# Fitting a minibinder to an M15 family peptidase

The surface this binder covers combines short stretches of helix, neighbouring strands and loops, with a mix of nonpolar, polar and charged side chains. It belongs to an M15 family peptidase from an Elusimicrobiota bacterium. All structures and effects described here come from computation, and none has been measured in an experiment.

Target sequence, possibly a single domain: MVKVLTYEEKVNLFGDPKPKPADKNGYAILDKKFLENIKMFEFPVIGKYMFHVKVFSQLLKVLEQVKEAGLDKEIDVKITRQAGGTFVPRYQRWSPNYPLSSHAFGIAIDMFSVGSDGVIEKTKWSKEFVKIFKQNGFVWGGDFKSFYDPIHFEVNKIL

Starting binder, 66 residues: QLTEDELLDLLQELFEAFSSGDDDNKEFKKAFKKFKKAVKESKKDLSPGFYRIFRYFLLMFERELK

A model of the two together, with the target as the first chain:
Amino acid sequence: MVKVLTYEEKVNLFGDPKPKPADKNGYAILDKKFLENIKMFEFPVIGKYMFHVKVFSQLLKVLEQVKEAGLDKEIDVKITRQAGGTFVPRYQRWSPNYPLSSHAFGIAIDMFSVGSDGVIEKTKWSKEFVKIFKQNGFVWGGDFKSFYDPIHFEVNKIL
Amino acid sequence: QLTEDELLDLLQELFEAFSSGDDDNKEFKKAFKKFKKAVKESKKDLSPGFYRIFRYFLLMFERELK
Repeated sequence: MVKVLTYEEKVNLFGDPKPKPADKNGYAILDKKFLENIKMFEFPVIGKYMFHVKVFSQLLKVLEQVKEAGLDKEIDVKITRQAGGTFVPRYQRWSPNYPLSSHAFGIAIDMFSVGSDGVIEKTKWSKEFVKIFKQNGFVWGGDFKSFYDPIHFEVNKIL
Repeated sequence: QLTEDELLDLLQELFEAFSSGDDDNKEFKKAFKKFKKAVKESKKDLSPGFYRIFRYFLLMFERELK
């Protein structure tokens, strides 16, 4: 069974974002001190993105290994930059009635594969691609039992 | 008008000004006005994903100034 960090586990590991609804559209106002943990980094293949300082190196290693394996060809970089994302200060399902998203902790990335045309359910990754993420402390949304989220990868442990 | 990477650099400057703890928020206000203007002037050329994030920071930081 794939393990996603609980909210309390994320707070303990990454800091308390202390969210407040920014509006009814699912954006969150995050604590100023928490935001100090979110920095800009240059990643191979995909370029500049914001990520949590404690785990950006794990995403860096993923993308280095993906590139060395020639698996970077699976990533549609243009669509990923247009529609994907890492840090997004929002609630799950874009509603403040749900828990804060892992994207708001800066520990998740959404990417689209070549051929998906920006459609979440059409994104497909090779087994080797997903394995690289898992080896670097991520879980994959394609393994979620409650809903299928193949664009989504998130950290479930600090290495 | 600026590229996405140049806007990300301005956003980093805004984060640094926000984090500095400037008592009267003078540097933060200056950085925010610069970022806001740059986002508006560059809107046509931005990918939707980056525009959405830049717009979020405009909304969030504007609330901090009030």

Each step makes one or more replacements in the best design so far and is compared with it. Replaced residues always belong to the binder.

## The binder's first and third helices

Step 1. How does G49→D + F50→N + Y56→H + F57→Y, all in helix 3, change binding?

Prediction: It erodes binding. The helix becomes more polar, but neither this variant nor the start has a reliably modelled position on the target, so contacts cannot explain the loss. The start is kept.

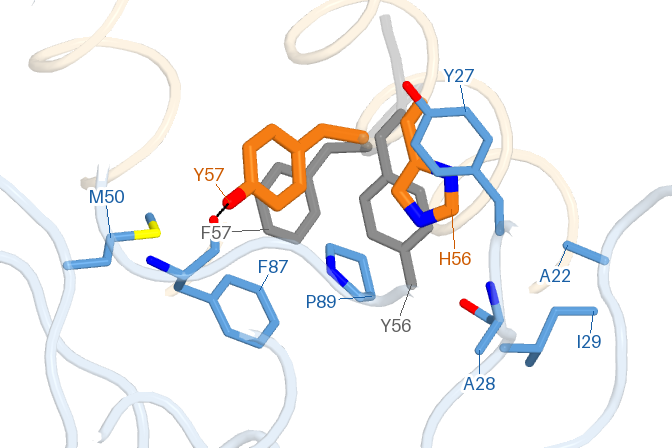
Y56→H and F57→Y near target Y27, M50, F87 and P89, with old side chains gray, new ones orange and target residues blue. Dashes in these pictures mark polar contacts in a single prediction; the text counts only contacts that most of the models share.

Step 2. Is F15→Y, in helix 1, likely to be harmful to binding?

Prediction: No, it is likely neutral. The ring gains a hydroxyl, but the binder's placement stays uncertain, and the replacement is not kept.

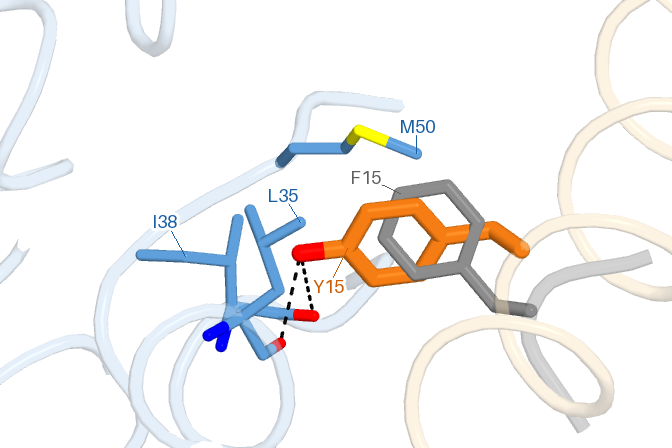
F15→Y with target L35, I38 and M50.

Step 3. Does S19→N, also in helix 1, improve binding, or is it a liability?

Prediction: Neither; it is about neutral. One small polar side chain replaces another, still without a dependable binding arrangement. S19 stays.

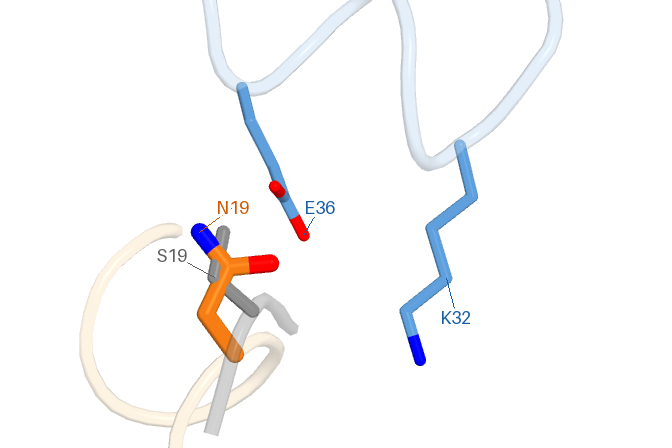
S19→N with target K32 and E36.

Step 4. Is E4→Y, early in helix 1, likely to hurt the interaction?

Prediction: Yes, it likely hurts. A negative charge gives way to an aromatic ring, though the models are too uncertain to show why that matters. The start remains the best design so far.

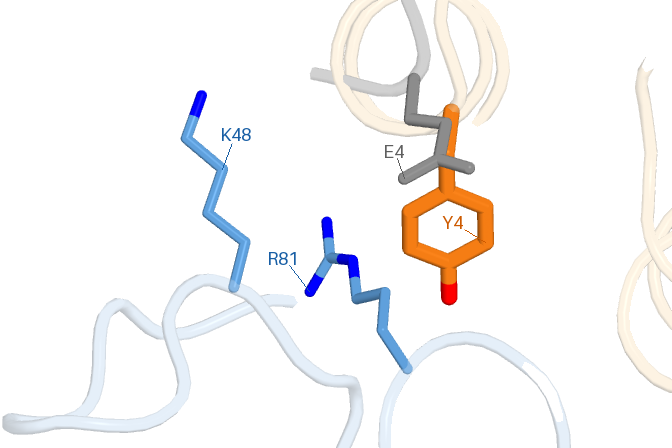
E4→Y with target K48 and R81.

## Around the target's R81–P89 segment

Step 5. Does G49→Y, in helix 3, improve affinity for the target?

Prediction: Yes, affinity improves, and the binder now takes up a well-defined position. The new tyrosine rests against target Y49, G84, G85 and V88. It hydrogen-bonds to target T86 and the backbone of T86 and F87, while its own backbone bonds to that of target Q82.

Glycines leave a loop's backbone exposed, which probably suits a flat ring tipped with a hydroxyl. The replacement is carried forward.

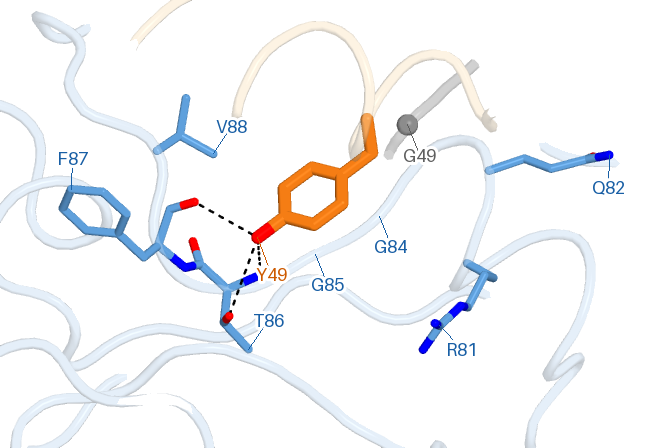
G49→Y with target Q82, G84, G85, T86, F87 and V88.

Step 6. Does S47→A, in the loop before helix 3, damage binding?

Prediction: It doesn't; binding improves. Serine hydrogen-bonds to the backbone of target R81 and leans on Q82, whereas alanine only grazes R81. Elsewhere, binder F15 gains contact with target I38 and F87, and binder F18 with target L35, while binder D5 loses its contacts, including a salt bridge to target R81. The binder may be shifting toward better nonpolar packing. A47 is kept.

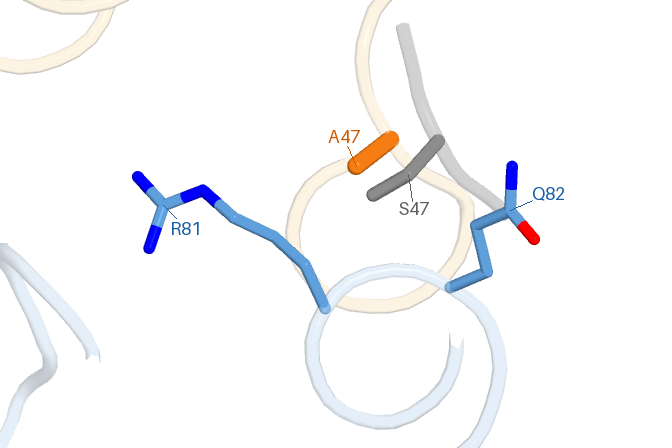
S47→A with target R81 and Q82.

Step 7. What does A47→I + F50→A + Y56→H + L59→D, in that loop and helix 3, do to binding?

Prediction: It erodes binding severely, and the binder's placement becomes uncertain again. Beforehand, F50 lies against target R81, L59 against target Y27, and Y56 against target Y27 and P89, with a hydrogen bond to the L30 backbone. Stripping away so much nonpolar surface is a plausible cause, but no one replacement can be blamed. All are discarded.

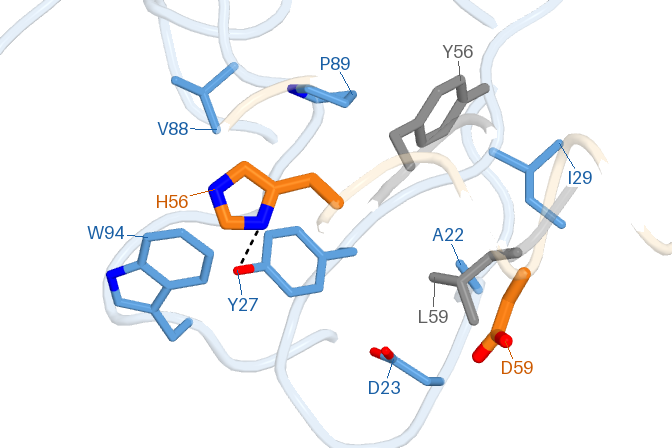
Y56→H and L59→D with target Y27, I29 and P89.

Step 8. Is E4→L + Y56→V, in helices 1 and 3, likely to be harmful?

Prediction: Yes, very harmful. L4 still touches target R81 but cannot form glutamate's salt bridge. V56 still meets target Y27 and P89 but has no hydroxyl for the L30 backbone. Binder F15, S19 and N25 also lose contacts. Each replacement keeps packing while giving up a polar bond, and either could be responsible. Neither is kept.

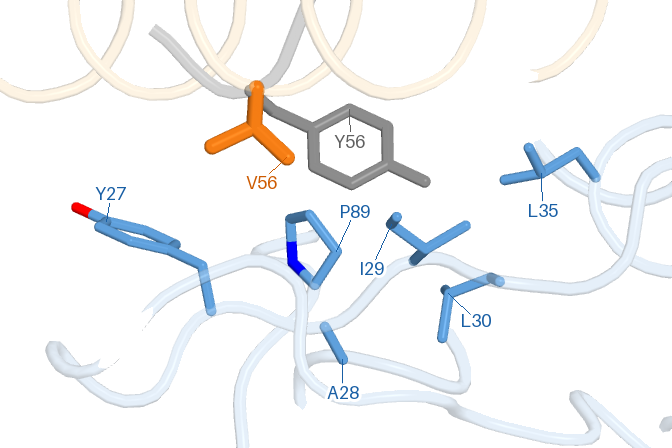
Y56→V with target Y27, L30 and P89.

Step 9. Does F50→N alone, in helix 3, improve binding, or is it a liability?

Prediction: It is a major liability. Phenylalanine lies against target R81, and with asparagine the complex can no longer be modelled reliably. This particular design seems to depend on the ring's packing, so F50 stays.

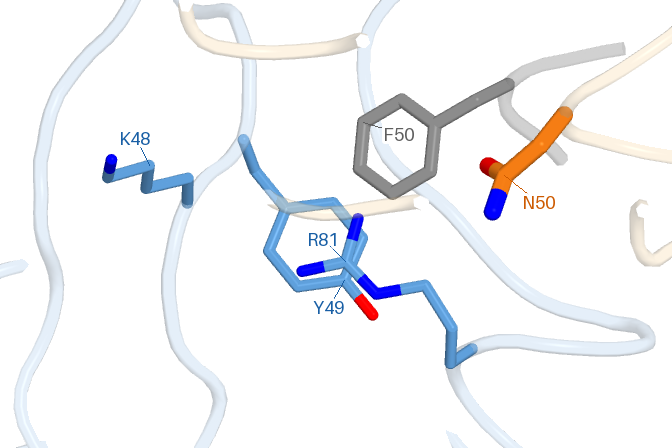
F50→N with target K48, Y49 and R81.

Step 10. Would R52→E, in helix 3, hurt the interaction?

Prediction: Yes, it likely hurts a great deal. Arginine makes hydrogen bonds with target Y27 and the G84 backbone and rests on W94. Glutamate merely brushes target Y27, V88 and W94, and binder L59 loses target Y27. Being shorter and unable to donate to a backbone carbonyl, glutamate probably cannot span this site. R52 stays.

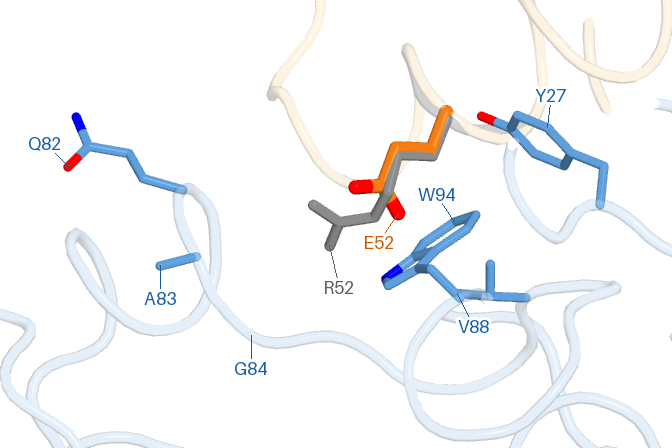
R52→E with target Y27, G84, V88 and W94.

## The target's strands and K32–E36 helix

Step 11. Does Q12→E, in helix 1, improve affinity?

Prediction: No, affinity drops sharply. Both side chains touch target M40, but only glutamine hydrogen-bonds to its backbone. Binder Y49 also loses packing against target T86, F87 and V88, and a new contact between binder L11 and target M40 does not compensate. The shapes are nearly identical, so the likely cause is trading an amide donor for a charge beside the strand. Q12 stays.

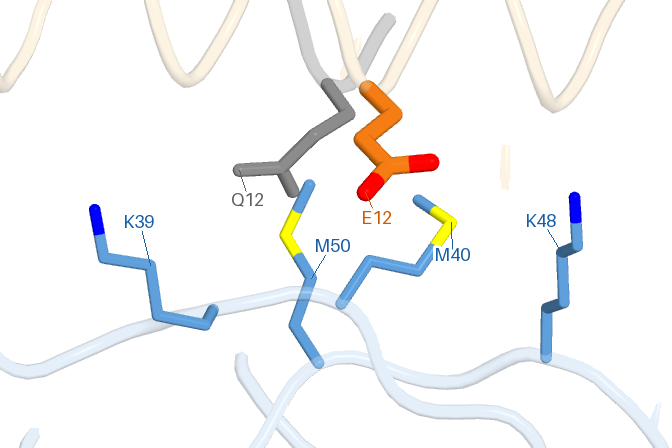
Q12→E with target K39, M40, K48 and M50.

Step 12. Does F15→L + F18→Y, in helix 1, damage binding?

Prediction: It doesn't; binding improves. L15 keeps target I38 and M50 but gives up L35 and F87, while Y18 touches target K32 and L35 as phenylalanine does. Binder L11 and I53 newly reach target M50. The smaller leucine may let its neighbours close around that methionine, although the effects of the pair cannot be separated. Both are carried forward.

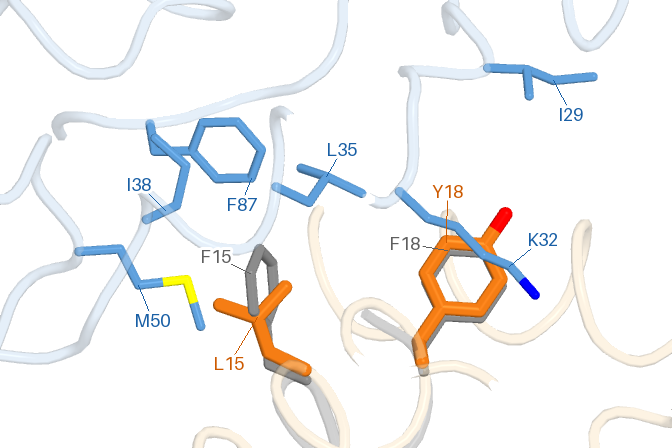
F15→L and F18→Y with target K32, L35, I38 and M50.

## Across the interface and its edges

Step 13. How does S19→V + P48→R + F50→N + L65→M, spread from helix 1 to the tail, change binding?

Prediction: It boosts binding. V19 covers target L35 and E36 as serine does. R48 keeps proline's contact with target Q82 and adds a backbone hydrogen bond, N50 hydrogen-bonds to target R81 but loses F50's contact with M40, and position 65 stays off the interface.

Binder Y49 gains packing on target R81 and a backbone bond to Q82, and binder Y18 a backbone bond to target K32. Binder E4 loses its salt bridge, and L15 its packing. F50→N does badly alone in step 9, so its effect evidently depends on its surroundings; tighter backbone bonding nearby may offset the missing ring. The whole set is kept.

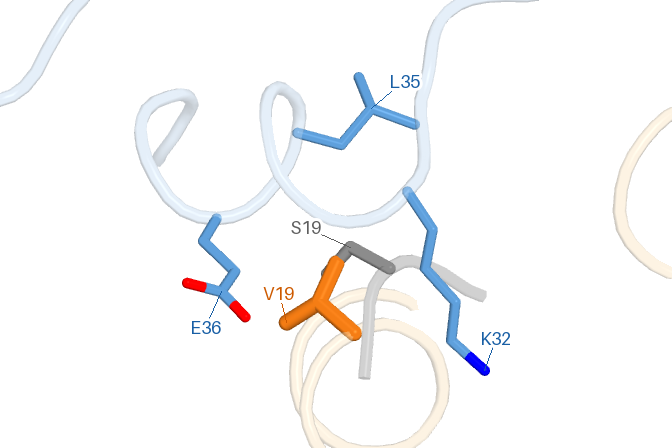
S19→V with target K32, L35 and E36.

Step 14. Is E13→L + D23→E + I53→L + L59→N, in helix 1, the following loop and helix 3, likely to be harmful?

Prediction: No, it is likely beneficial. D23 hardly reaches target K32, whereas the longer E23 forms a salt bridge with it. L53 settles onto target F87, which isoleucine only skims. Positions 13 and 59 have no lasting target contact before or after.

Binder D5 gains a salt bridge to target K48 and binder A47 packs against target Q82, while binder R52 lets go of target Y27 and W94. Better reach and fit may explain the gain, but no replacement is isolated. All are carried forward.

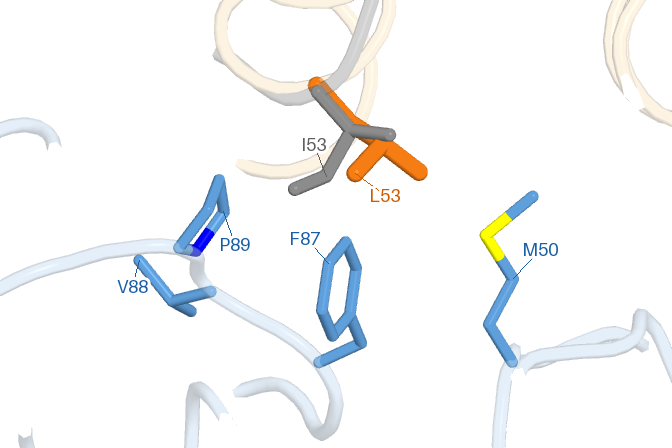
I53→L with target M50, F87, V88 and P89.

Step 15. Does A47→Y, just before helix 3, improve binding, or is it a liability?

Prediction: Neither; it is about neutral. Tyrosine keeps target R81 and Q82 and extends to K78, but binder Y49 loses hydrogen bonds to the backbone of target Q82 and T86. Gain and loss may cancel. A47 stays.

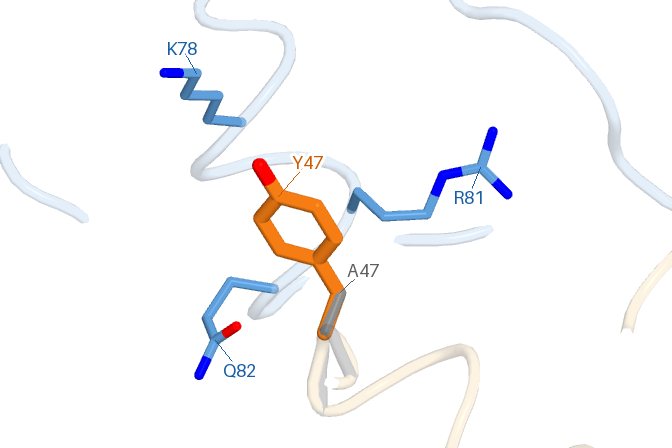
A47→Y with target K78, R81 and Q82.

Step 16. Is V19→I, in helix 1, likely to hurt the interaction?

Prediction: No, the interaction probably stays the same. The extra carbon finds no partner beyond target L35 and E36. Binder D5 loses its salt bridge to target K48 and binder L11 its contact with target M50, with little net effect. V19 stays.

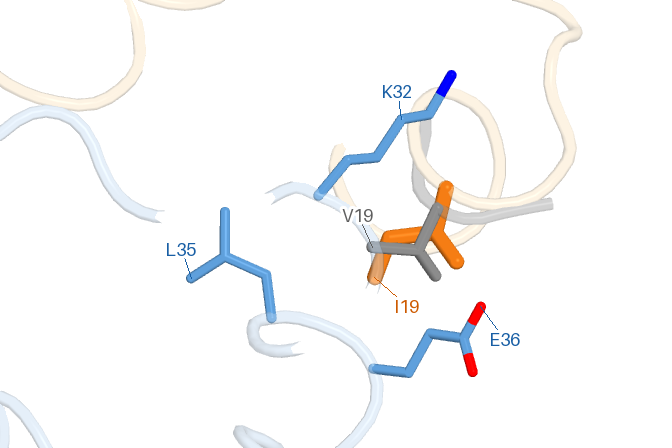
V19→I with target K32, L35 and E36.

Step 17. Does A47→V + F57→Y, in the loop and helix 3, improve affinity?

Prediction: No, affinity drops sharply. V47 still meets target R81 and Q82, and Y57 still meets target M50 and F87. Binder Y56 gains a bond to the target L30 backbone, but binder D5 loses target K48 and binder R48 its backbone bond to target Q82.

The contacts explain this only in part. A hydroxyl may be unwelcome in the nonpolar patch, or branching at position 47 may strain the loop. Neither replacement is kept.

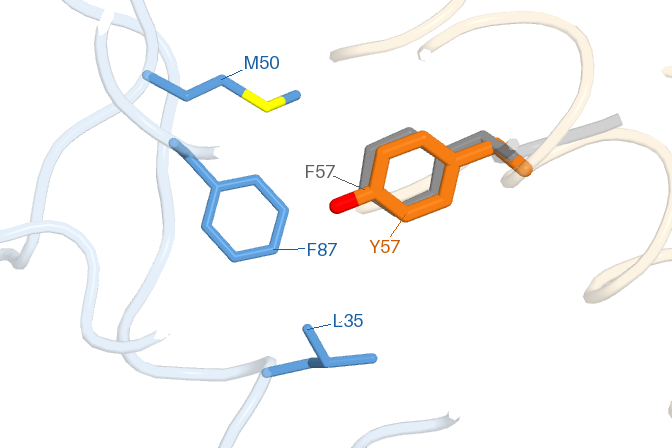
F57→Y with target L35, M50 and F87.

Step 18. Does D5→H + Y18→H + G21→Y + R63→I, in helix 1, the following loop and helix 3, damage binding?

Prediction: It does; binding suffers greatly. H5 escapes the like charge of target E42 but forfeits the salt bridge to K48. H18 retains its contacts with target K32, which position 21 only grazes either way, and I63 nearly loses target I29. Binder E23 also loses its bridge to target K32. Weaker charge pairing may contribute, though step 16 tolerates losing the K48 bridge. The set is discarded.

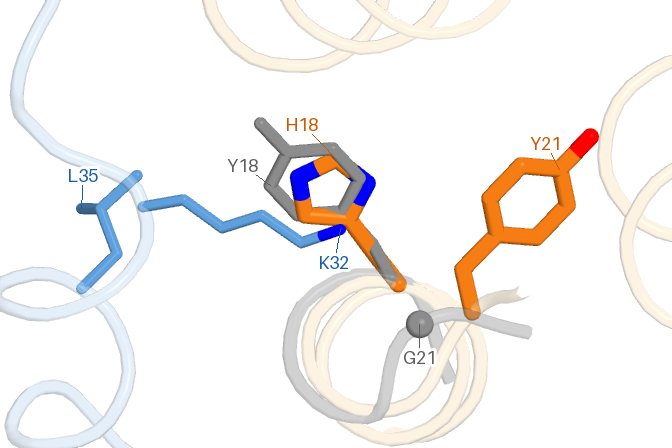
Y18→H and G21→Y with target K32 and L35.

Step 19. What does L15→F + Y18→D + Y49→I + R63→I, in helices 1 and 3, do to binding?

Prediction: It erodes binding severely, leaving no dependable placement. Beforehand, L15 touches target M50, Y18 target K32 and R63 target I29. Binder Y49 is the leading suspect, since isoleucine can reproduce neither its flat ring nor its hydroxyl's bonds to the target loop, but the other replacements may share the blame. None is kept.

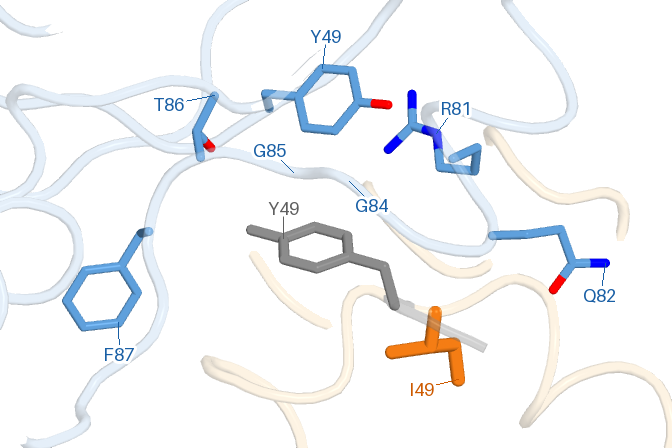
Y49→I, laid onto the earlier design's pose, with target Q82, G84, G85, T86 and F87.

## The whole interface

The best design overall comes from step 14 and also carries the replacements from steps 5, 6, 12 and 13. It is predicted to bind far better than the start, through a confidently modelled interface.

Final sequence: QLTEDELLDLLQLLLEAYVSGDEDNKEFKKAFKKFKKAVKESKKDLARYNYRLFRYFLNMFEREMK

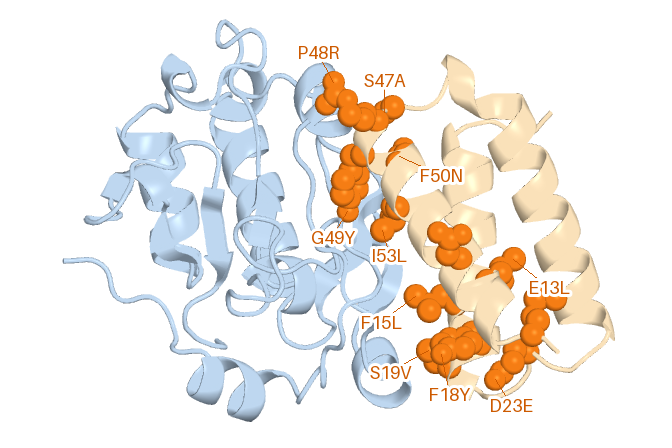
The final complex, with the target pale blue, the binder pale orange and side chains that differ from the start as orange spheres.

The predictions favor tyrosine at binder position 49, lying along the target's G84–V88 loop and hydrogen-bonding to it. Binder R48 and N50 support it with bonds to target Q82 and R81, and alanine suffices at position 47.

They also favor nonpolar side chains over the target's hydrophobic residues: binder L11, L15 and F57 on target M50, binder L53 and F57 on target F87, and binder V19 and M60 on target L35. Binder Y56 adds a ring against target Y27 and P89 and a bond to the nearby backbone. At the edges, acidic binder D5 and D9 pair with target K48, and binder E23 with target K32. Much of this rests on modelled contacts and grouped replacements.

The clearest things to avoid are glutamate in place of binder Q12 or R52, and removing the ring at position 50 without accompanying changes. Sets that replace binder Y49 or Y56, or add a hydroxyl to F57, are also predicted to bind worse, and extra bulk at positions 19 and 47 brings no predicted gain.